Biochemist: What surface does this minibinder cover on its target, an Fe2OG dioxygenase domain-containing protein from a Rhodospirillaceae bacterium?

Target: MIYPFDDVMSEDKNNEIYNFLLNETQYSYGERDRPHHTPVGMVVELDGTDLGNYLRDVAISKFDKLDGLELQRSYVNLFLPNDRPYFHQDGDVFTCLFYITPQYDIDEGGETQFIVNNIIQGLPPRPARLVVFDGEMWHRATSYRSHPRLTAAVKFEKKK

Starting binder: MSEEEATVDAYTLKVKDGNTLLILIFKIGDIVITGEKKDGTAYVSVSDSGEEAEPIPLSEEEARELREKPEETLKKLAERYREEKRR

The predicted pose of the binder on its target:
Amino acid sequence: MIYPFDDVMSEDKNNEIYNFLLNETQYSYGERDRPHHTPVGMVVELDGTDLGNYLRDVAISKFDKLDGLELQRSYVNLFLPNDRPYFHQDGDVFTCLFYITPQYDIDEGGETQFIVNNIIQGLPPRPARLVVFDGEMWHRATSYRSHPRLTAAVKFEKKK
Amino acid sequence: MSEEEATVDAYTLKVKDGNTLLILIFKIGDIVITGEKKDGTAYVSVSDSGEEAEPIPLSEEEARELREKPEETLKKLAERYREEKRR
Repeated sequence: MIYPFDDVMSEDKNNEIYNFLLNETQYSYGERDRPHHTPVGMVVELDGTDLGNYLRDVAISKFDKLDGLELQRSYVNLFLPNDRPYFHQDGDVFTCLFYITPQYDIDEGGETQFIVNNIIQGLPPRPARLVVFDGEMWHRATSYRSHPRLTAAVKFEKKK
Repeated sequence: MSEEEATVDAYTLKVKDGNTLLILIFKIGDIVITGEKKDGTAYVSVSDSGEEAEPIPLSEEEARELREKPEETLKKLAERYREEKRR
């Protein structure tokens, strides 16, 4: 199942997060969509940070089925226009994805694509949108045509 | 009728290894050139109408020009790519 929520933060808050991610965080390469695939894009780890905690709390406030689950990982993906992410499953219980990049133009692409009954369905990357989806869903990011794509992922798993 | 407009965006990102990554995104029409410098090596990738084209290898002088005159260098690369595609 796919559960979208719009306007989960103000435009000002979203822009604050965007500028913070560009100017005040450290990126790393090597993130793989699947173990045997070539790494695509860059990441910023958010576990234990104020931003990671904020996004986790926002997700829980919008989707109460996250109560009783524990944080698996929080991080940001950055994709450049020529990046081509692969389809994959996350394997957690729920993945929460926040769309951070403030530029929105339907012709720029950048949708999250899901495979549902052998059909690819796209979710447009509206700024300040949260989408929660089951970790078994096959999905991928798509790059924007002409600017970076920043999304934050907060993944939830069963308590041990 | 589409208008051909050239734009350049620059991003200076910090990398965990202590280096700085410079990302330049140049767009002219349907051609997007993304230049990045990582670990002292400059790379350029080209997309035309959303499809990835072959990477453009840079000489030492071109890599220096990209560092010193990024917009002018990327514009020259885009023009060269277009001329090659017409042939």

Structural biologist: Its four strands cover the target's strand edge at Y27, nonpolar side chains including L22 and M42, and the loops around P81 and P148. Every structure and outcome here is a computer prediction, with nothing measured at the bench.

Biochemist: What do K14Q and K16Y do in the first round?

Structural biologist: The modelled interface deteriorates sharply. Both lysines, in strand 1 and the following loop, originally lie against target Q26 and form backbone hydrogen bonds with target Y27. The variant has no reliable placement, so I can't tell which replacement disturbs that arrangement.

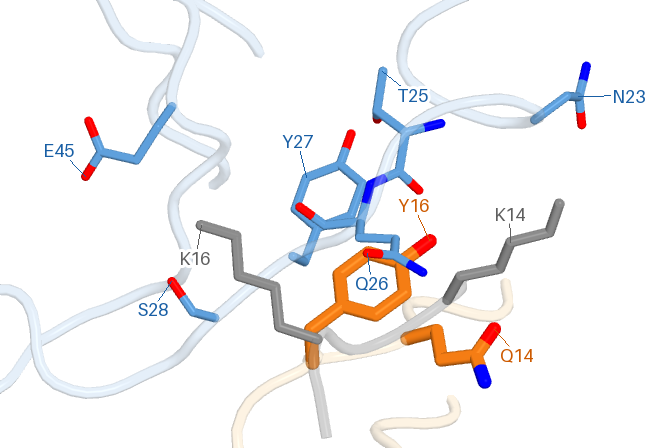
K14Q and K16Y are overlaid on the earlier pose near target Q26 and Y27, with old side chains gray, new ones orange and target residues blue. In every panel, a dashed line is a polar contact in that particular model; a bond that most other predictions lack is treated as absent in the text.

Biochemist: And T34V with L74F?

Structural biologist: The modelled interface improves, and this becomes the running best. In strand 3, T34 rests on target L80, whereas valine meets target P81. Replacing a hydroxyl with a methyl plausibly suits that nonpolar patch, and the gain comes despite binder K27 losing its salt bridge to target E108. Position 74, in helix 2, has no lasting target contact either way, but could contribute through the fold.

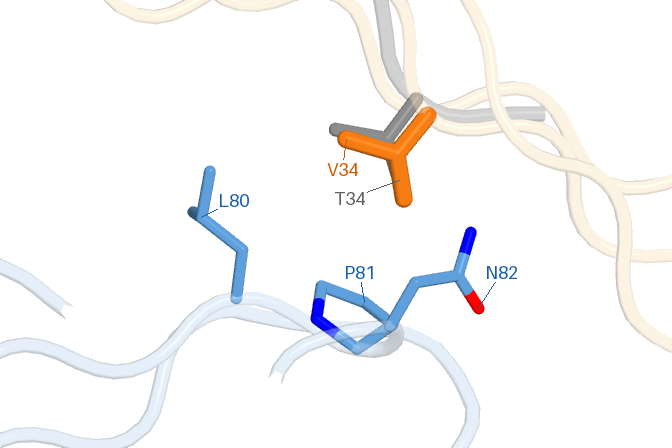
T34V is shown beside target L80, P81 and N82.

Biochemist: What happens on adding V15W and E36M?

Structural biologist: The result is expected to be a much weaker binder. V15 in strand 1 only grazes target Q26, Y27 and M42, while E36 in strand 3 brushes target Y29 and L80. Tryptophan may be too bulky beside the paired strands, though the variant's position is too uncertain to tell.

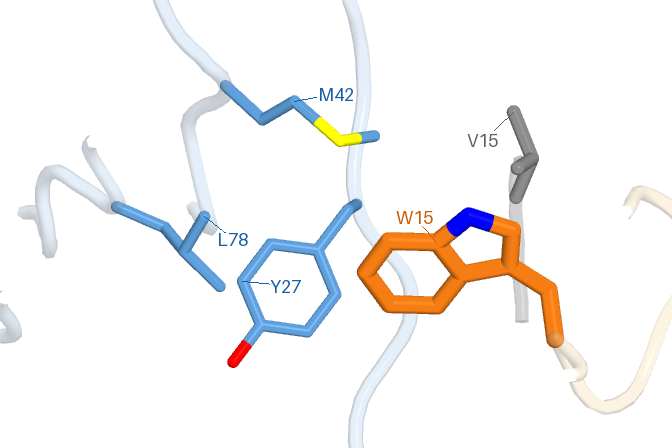
V15W is laid onto the earlier pose near target Y27, M42 and L78.

Biochemist: How about I25F and G29K?

Structural biologist: They are predicted to destabilize the complex greatly. I25, in strand 2, nestles against target P81, H147 and P148, where a rigid ring may fit poorly. Loop residue G29 skims target R145, so lysine could bring repulsion and restrict the turn. With no dependable pose, both explanations are inferences.

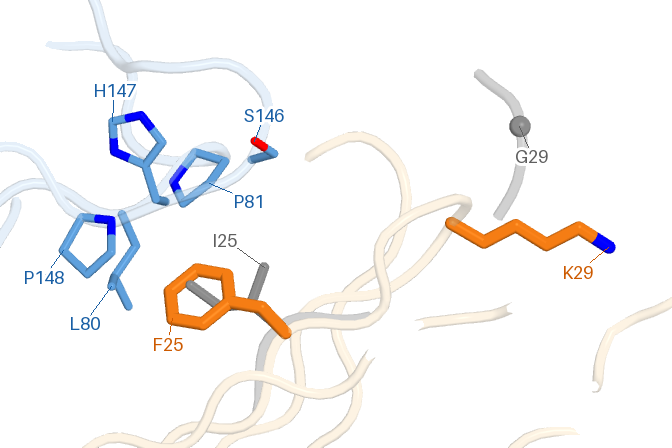
I25F and G29K appear with target P81, S146, H147 and P148.

Biochemist: What comes of Y11T with I23V?

Structural biologist: A large deterioration in the modelled interface. Y11 in strand 1 covers target L22 and P148, and I23 in strand 2 meets target L80. Shrinking both probably removes useful nonpolar packing, although the new contacts can't be assigned.

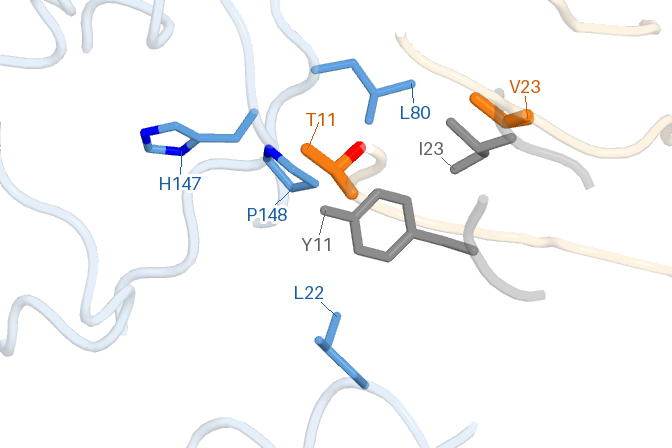
Y11T and I23V are overlaid on the earlier pose by target L22, L80 and P148.

Biochemist: And K16L together with S45V?

Structural biologist: Predicted binding is far weaker, with no settled docking. K16 pairs with target Y27 through its backbone, while S45 in strand 4 hydrogen-bonds to target N82. Valine lacks serine's hydroxyl, a plausible cost beside an asparagine, but the two changes aren't separated.

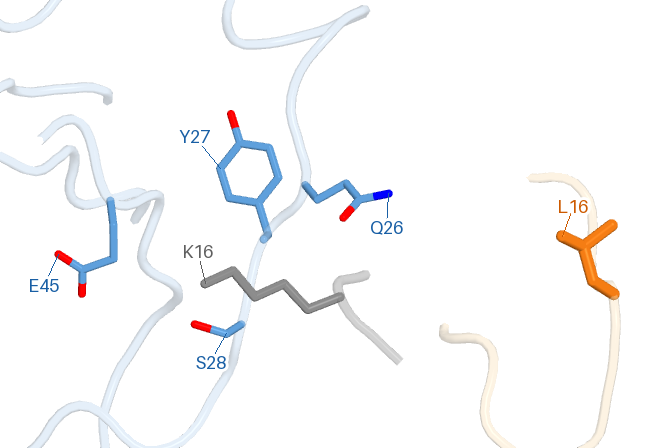
K16L is superimposed on the earlier pose beside target Q26, Y27 and S28.

Biochemist: How do T12L and I31W fare?

Structural biologist: The modelled interface deteriorates badly. T12 in strand 1 hardly reaches target L22, and I31 in strand 3 hardly reaches target R145. The variant can't be placed with confidence, and those faint contacts don't explain the loss.

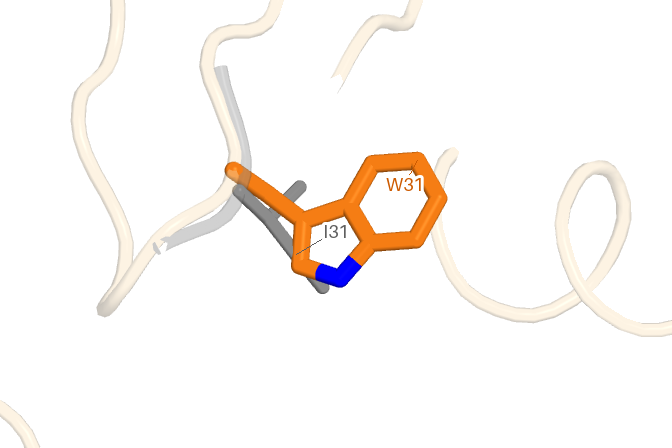
I31W is shown with no target residue close enough to draw.

Biochemist: What if K16L comes with I31F?

Structural biologist: That pair is predicted to destabilize the complex severely, leaving its geometry unclear. Leucine could in principle keep K16's backbone bond to target Y27, and I31 only skirts target R145. An effect on the binder's own shape is possible, but unproven.

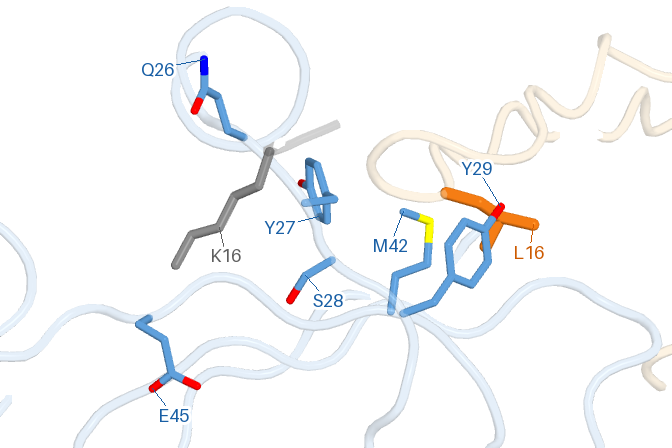
K16L is laid onto the earlier pose near target Y27, S28, Y29 and M42.

Biochemist: And K16L with I23L?

Structural biologist: This is expected to be a far weaker binder, and no clear pose emerges. Moving the branch point at position 23 might spoil its fit against target L80. K16L is now common to three large losses, which makes it suspect, though it never appears alone.

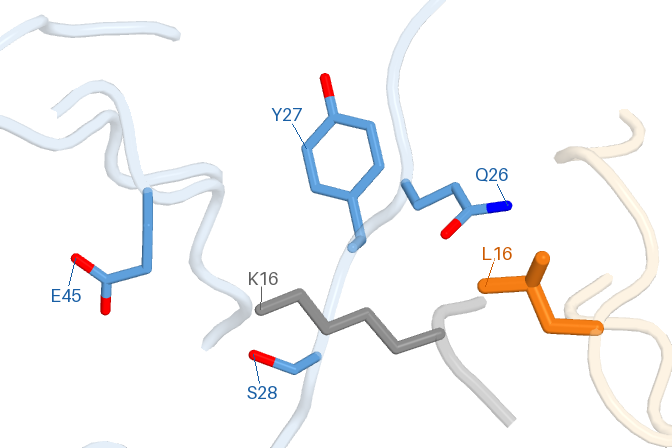
K16L is overlaid on the earlier pose with target Q26, Y27, S28 and E45.

Biochemist: What about L13F and S49Q?

Structural biologist: The modelled interface deteriorates. In strand 1, L13 touches target Y27, and phenylalanine extends that to target L22 and L78. Loop position 49 merely grazes target R145 before and after, and binder G50 regains a backbone bond to target R84. The added contacts don't explain the decline; touching more need not mean fitting better.

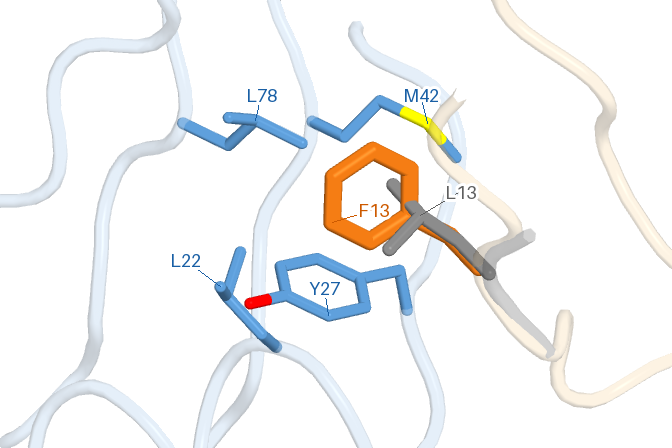
L13F is shown among target L22, Y27, M42 and L78.

Biochemist: Where do I25W and V46I lead?

Structural biologist: To much weaker predicted binding, without a trustworthy pose. V46 in strand 4 has only glancing contact with target N82. I25 sits against target P81, H147 and P148, and both aromatic replacements accompany large losses, suggesting limited room there.

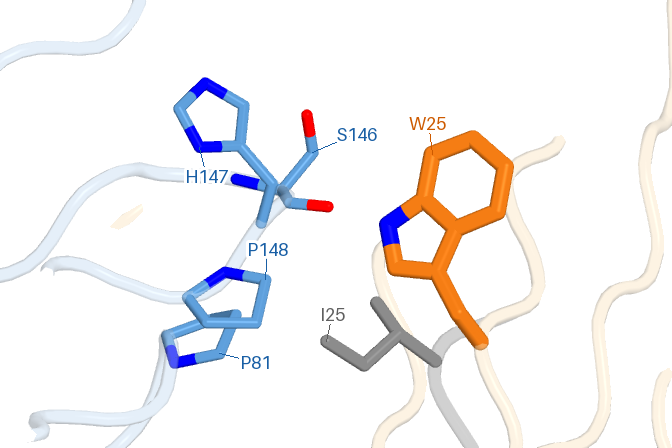
I25W is superimposed on the earlier pose by target P81, H147 and P148.

Biochemist: What is the effect of S45Q with S49V?

Structural biologist: The complex is predicted to be strongly destabilized, and the new contacts are uncertain. S49 scarcely meets target R145, whereas S45 both packs against and hydrogen-bonds to target N82. Glutamine is polar but longer, so this round and the S45V round hint that the spot needs something both small and polar.

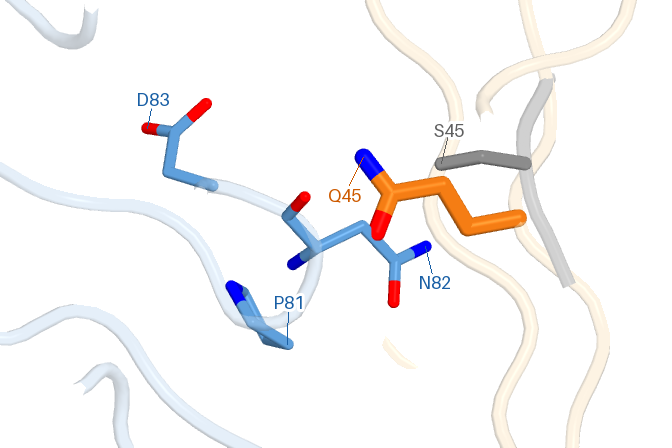
S45Q is laid onto the earlier pose beside target P81, N82 and D83.

Biochemist: And V15P with K27R?

Structural biologist: The modelled interface deteriorates steeply, and the binder shifts. Proline keeps only a light touch on target Y27; lacking an amide hydrogen, it may distort strand 1. In strand 2, K27 leans on target S146 near the like charge of target R145, while arginine stays positive and makes little contact with that serine.

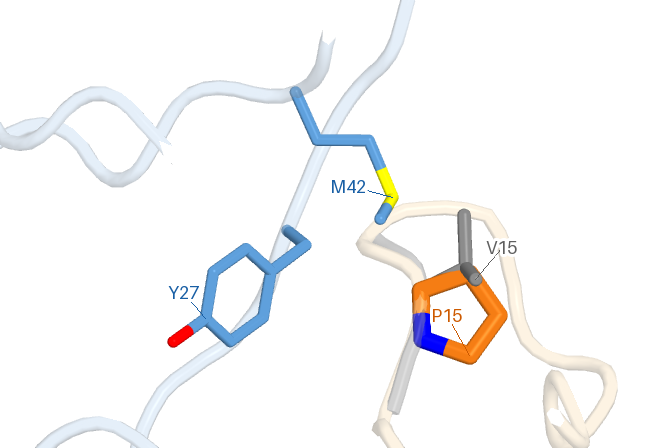
V15P appears next to target Y27 and M42.

Biochemist: How does the round with V15A and K38I go?

Structural biologist: The pair is predicted to stabilize the complex, and both join the running best. In strand 3, K38 only brushes target Y29, but isoleucine packs against target Y29, T38 and P39, plausibly giving those rings a better nonpolar partner. Alanine still grazes target Q26 and Y27. Elsewhere, binder V32 gains a backbone bond to target N82 while some other packing is lost, so the credit is hard to assign.

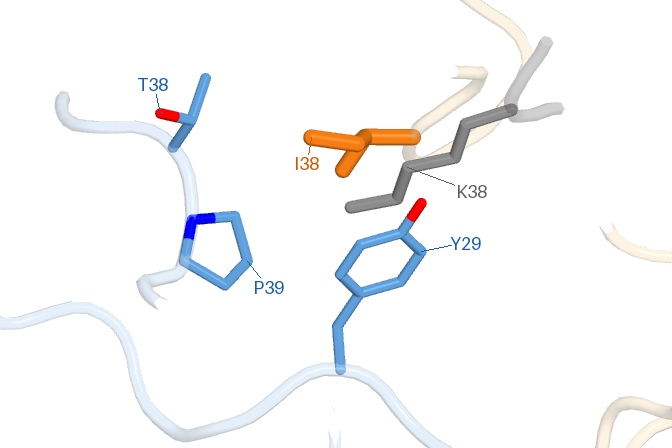
K38I is shown with target Y29, T38 and P39.

Biochemist: From there, what do Y11L and L13I do?

Structural biologist: They give what is expected to be a much weaker binder. L11 keeps tyrosine's contact with target P148 and adds target L22. I13 retains target Y27 and M42 but loses target L22. The same residues stay covered, so shape may matter, though the contacts hardly account for so large a drop.

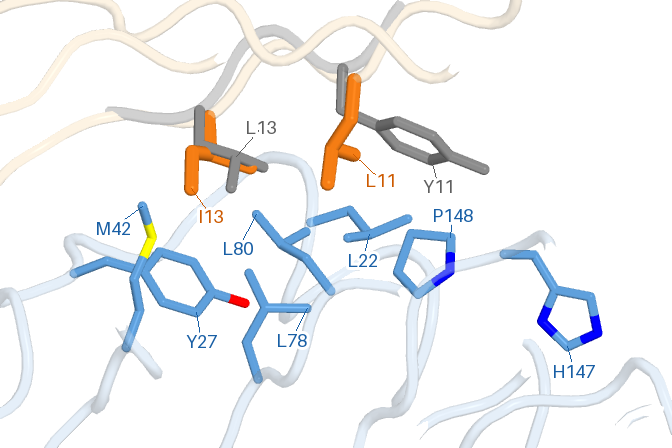
Y11L and L13I appear among target L22, Y27, M42 and P148.

Biochemist: What about K27Y and E51D?

Structural biologist: The modelled interface deteriorates greatly. Where the old residues make only marginal contact, tyrosine settles against target S146 and loop residue D51 forms a backbone hydrogen bond to target R84. Those look helpful, which leaves the result unexplained.

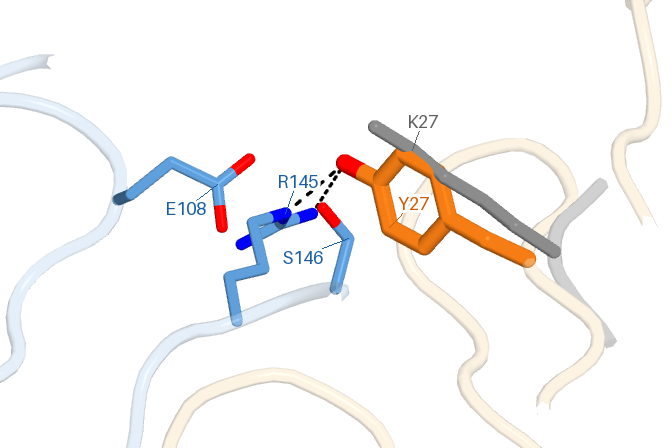
K27Y is shown near target E108, R145 and S146.

Biochemist: And A10V with K37F?

Structural biologist: That is expected to be a stronger binder, and becomes the running best. Neither V10 in strand 1 nor F37 in strand 3 holds a steady target contact, and K37's backbone bond to target Y29 disappears. However, binder K16 now meets target S28, and binder A53 meets target N82. Both new residues suit strands, so they may help by firming up the sheet.

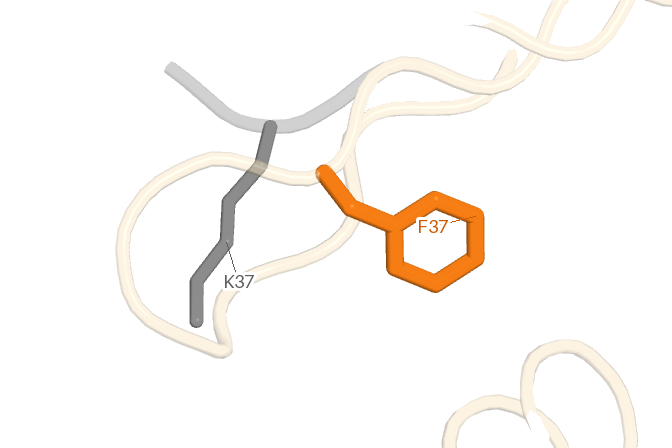
K37F is shown without any target residue in drawing range.

Biochemist: What happens with A15V and S47A?

Structural biologist: They are predicted to destabilize the complex. Valine reaches target Y29. In strand 4, alanine gives up S47's hydrogen bond to target N82 for packing against target P81 and N82 and a backbone bond to target R84. Binder V32 also loses its bond to target N82, so a thinner polar network may outweigh the gains.

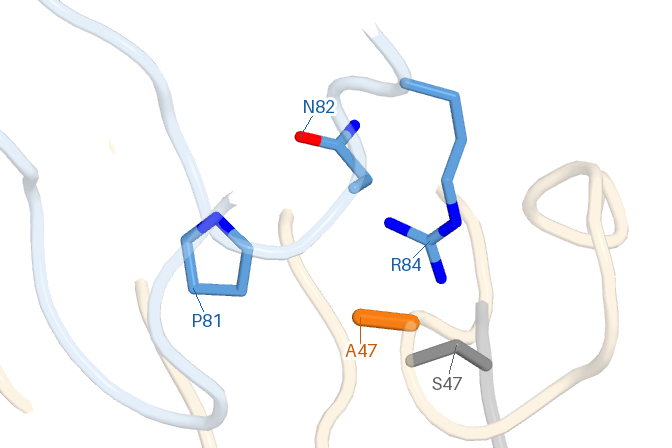
S47A appears beside target P81, N82 and R84.

Biochemist: Which design comes out best overall?

Structural biologist: The one carrying A10V, V15A, T34V, K37F, K38I and L74F. Its interface is confidently modelled, and it is expected to be a far stronger binder than the start.

Its sequence is: MSEEEATVDVYTLKAKDGNTLLILIFKIGDIVIVGEFIDGTAYVSVSDSGEEAEPIPLSEEEARELREKPEETFKKLAERYREEKRR

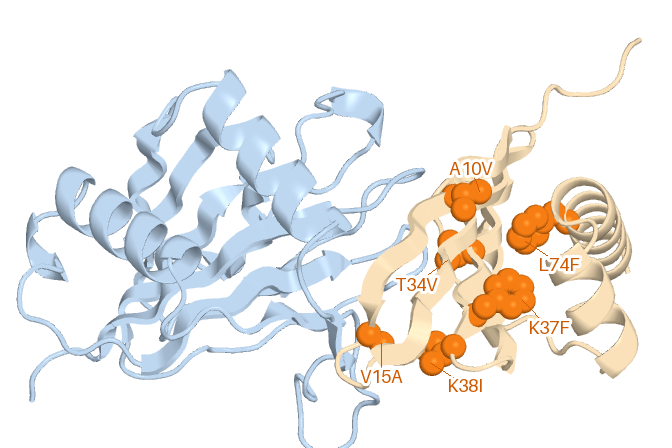
The whole final complex has the target in pale blue, the binder in pale orange and side chains that differ from the start as orange spheres.

Biochemist: So what does this target want from a binder?

Structural biologist: The predictions favor a sheet that pairs with target Y27 through the backbone of binder K14 and K16, and presents closely fitted nonpolar side chains. That means Y11 on target P148, L13 on target L22 and Y27, L21 on target M42, I23 on target L80, and I25 against target P81, H147 and P148. Branched aliphatic residues also appear to suit position 34, by target L80 and P81, and position 38, by target Y29.

Around target N82, they favor hydrogen bonds from the small serines at binder 45 and 47, plus a backbone bond involving V32. They argue against aromatics at binder 25 or 31, tryptophan or proline at 15, leucine or tyrosine at 16, and reshaping 11, 13, 23 or 27. Since the changes all come in pairs, each single-position preference remains an inference.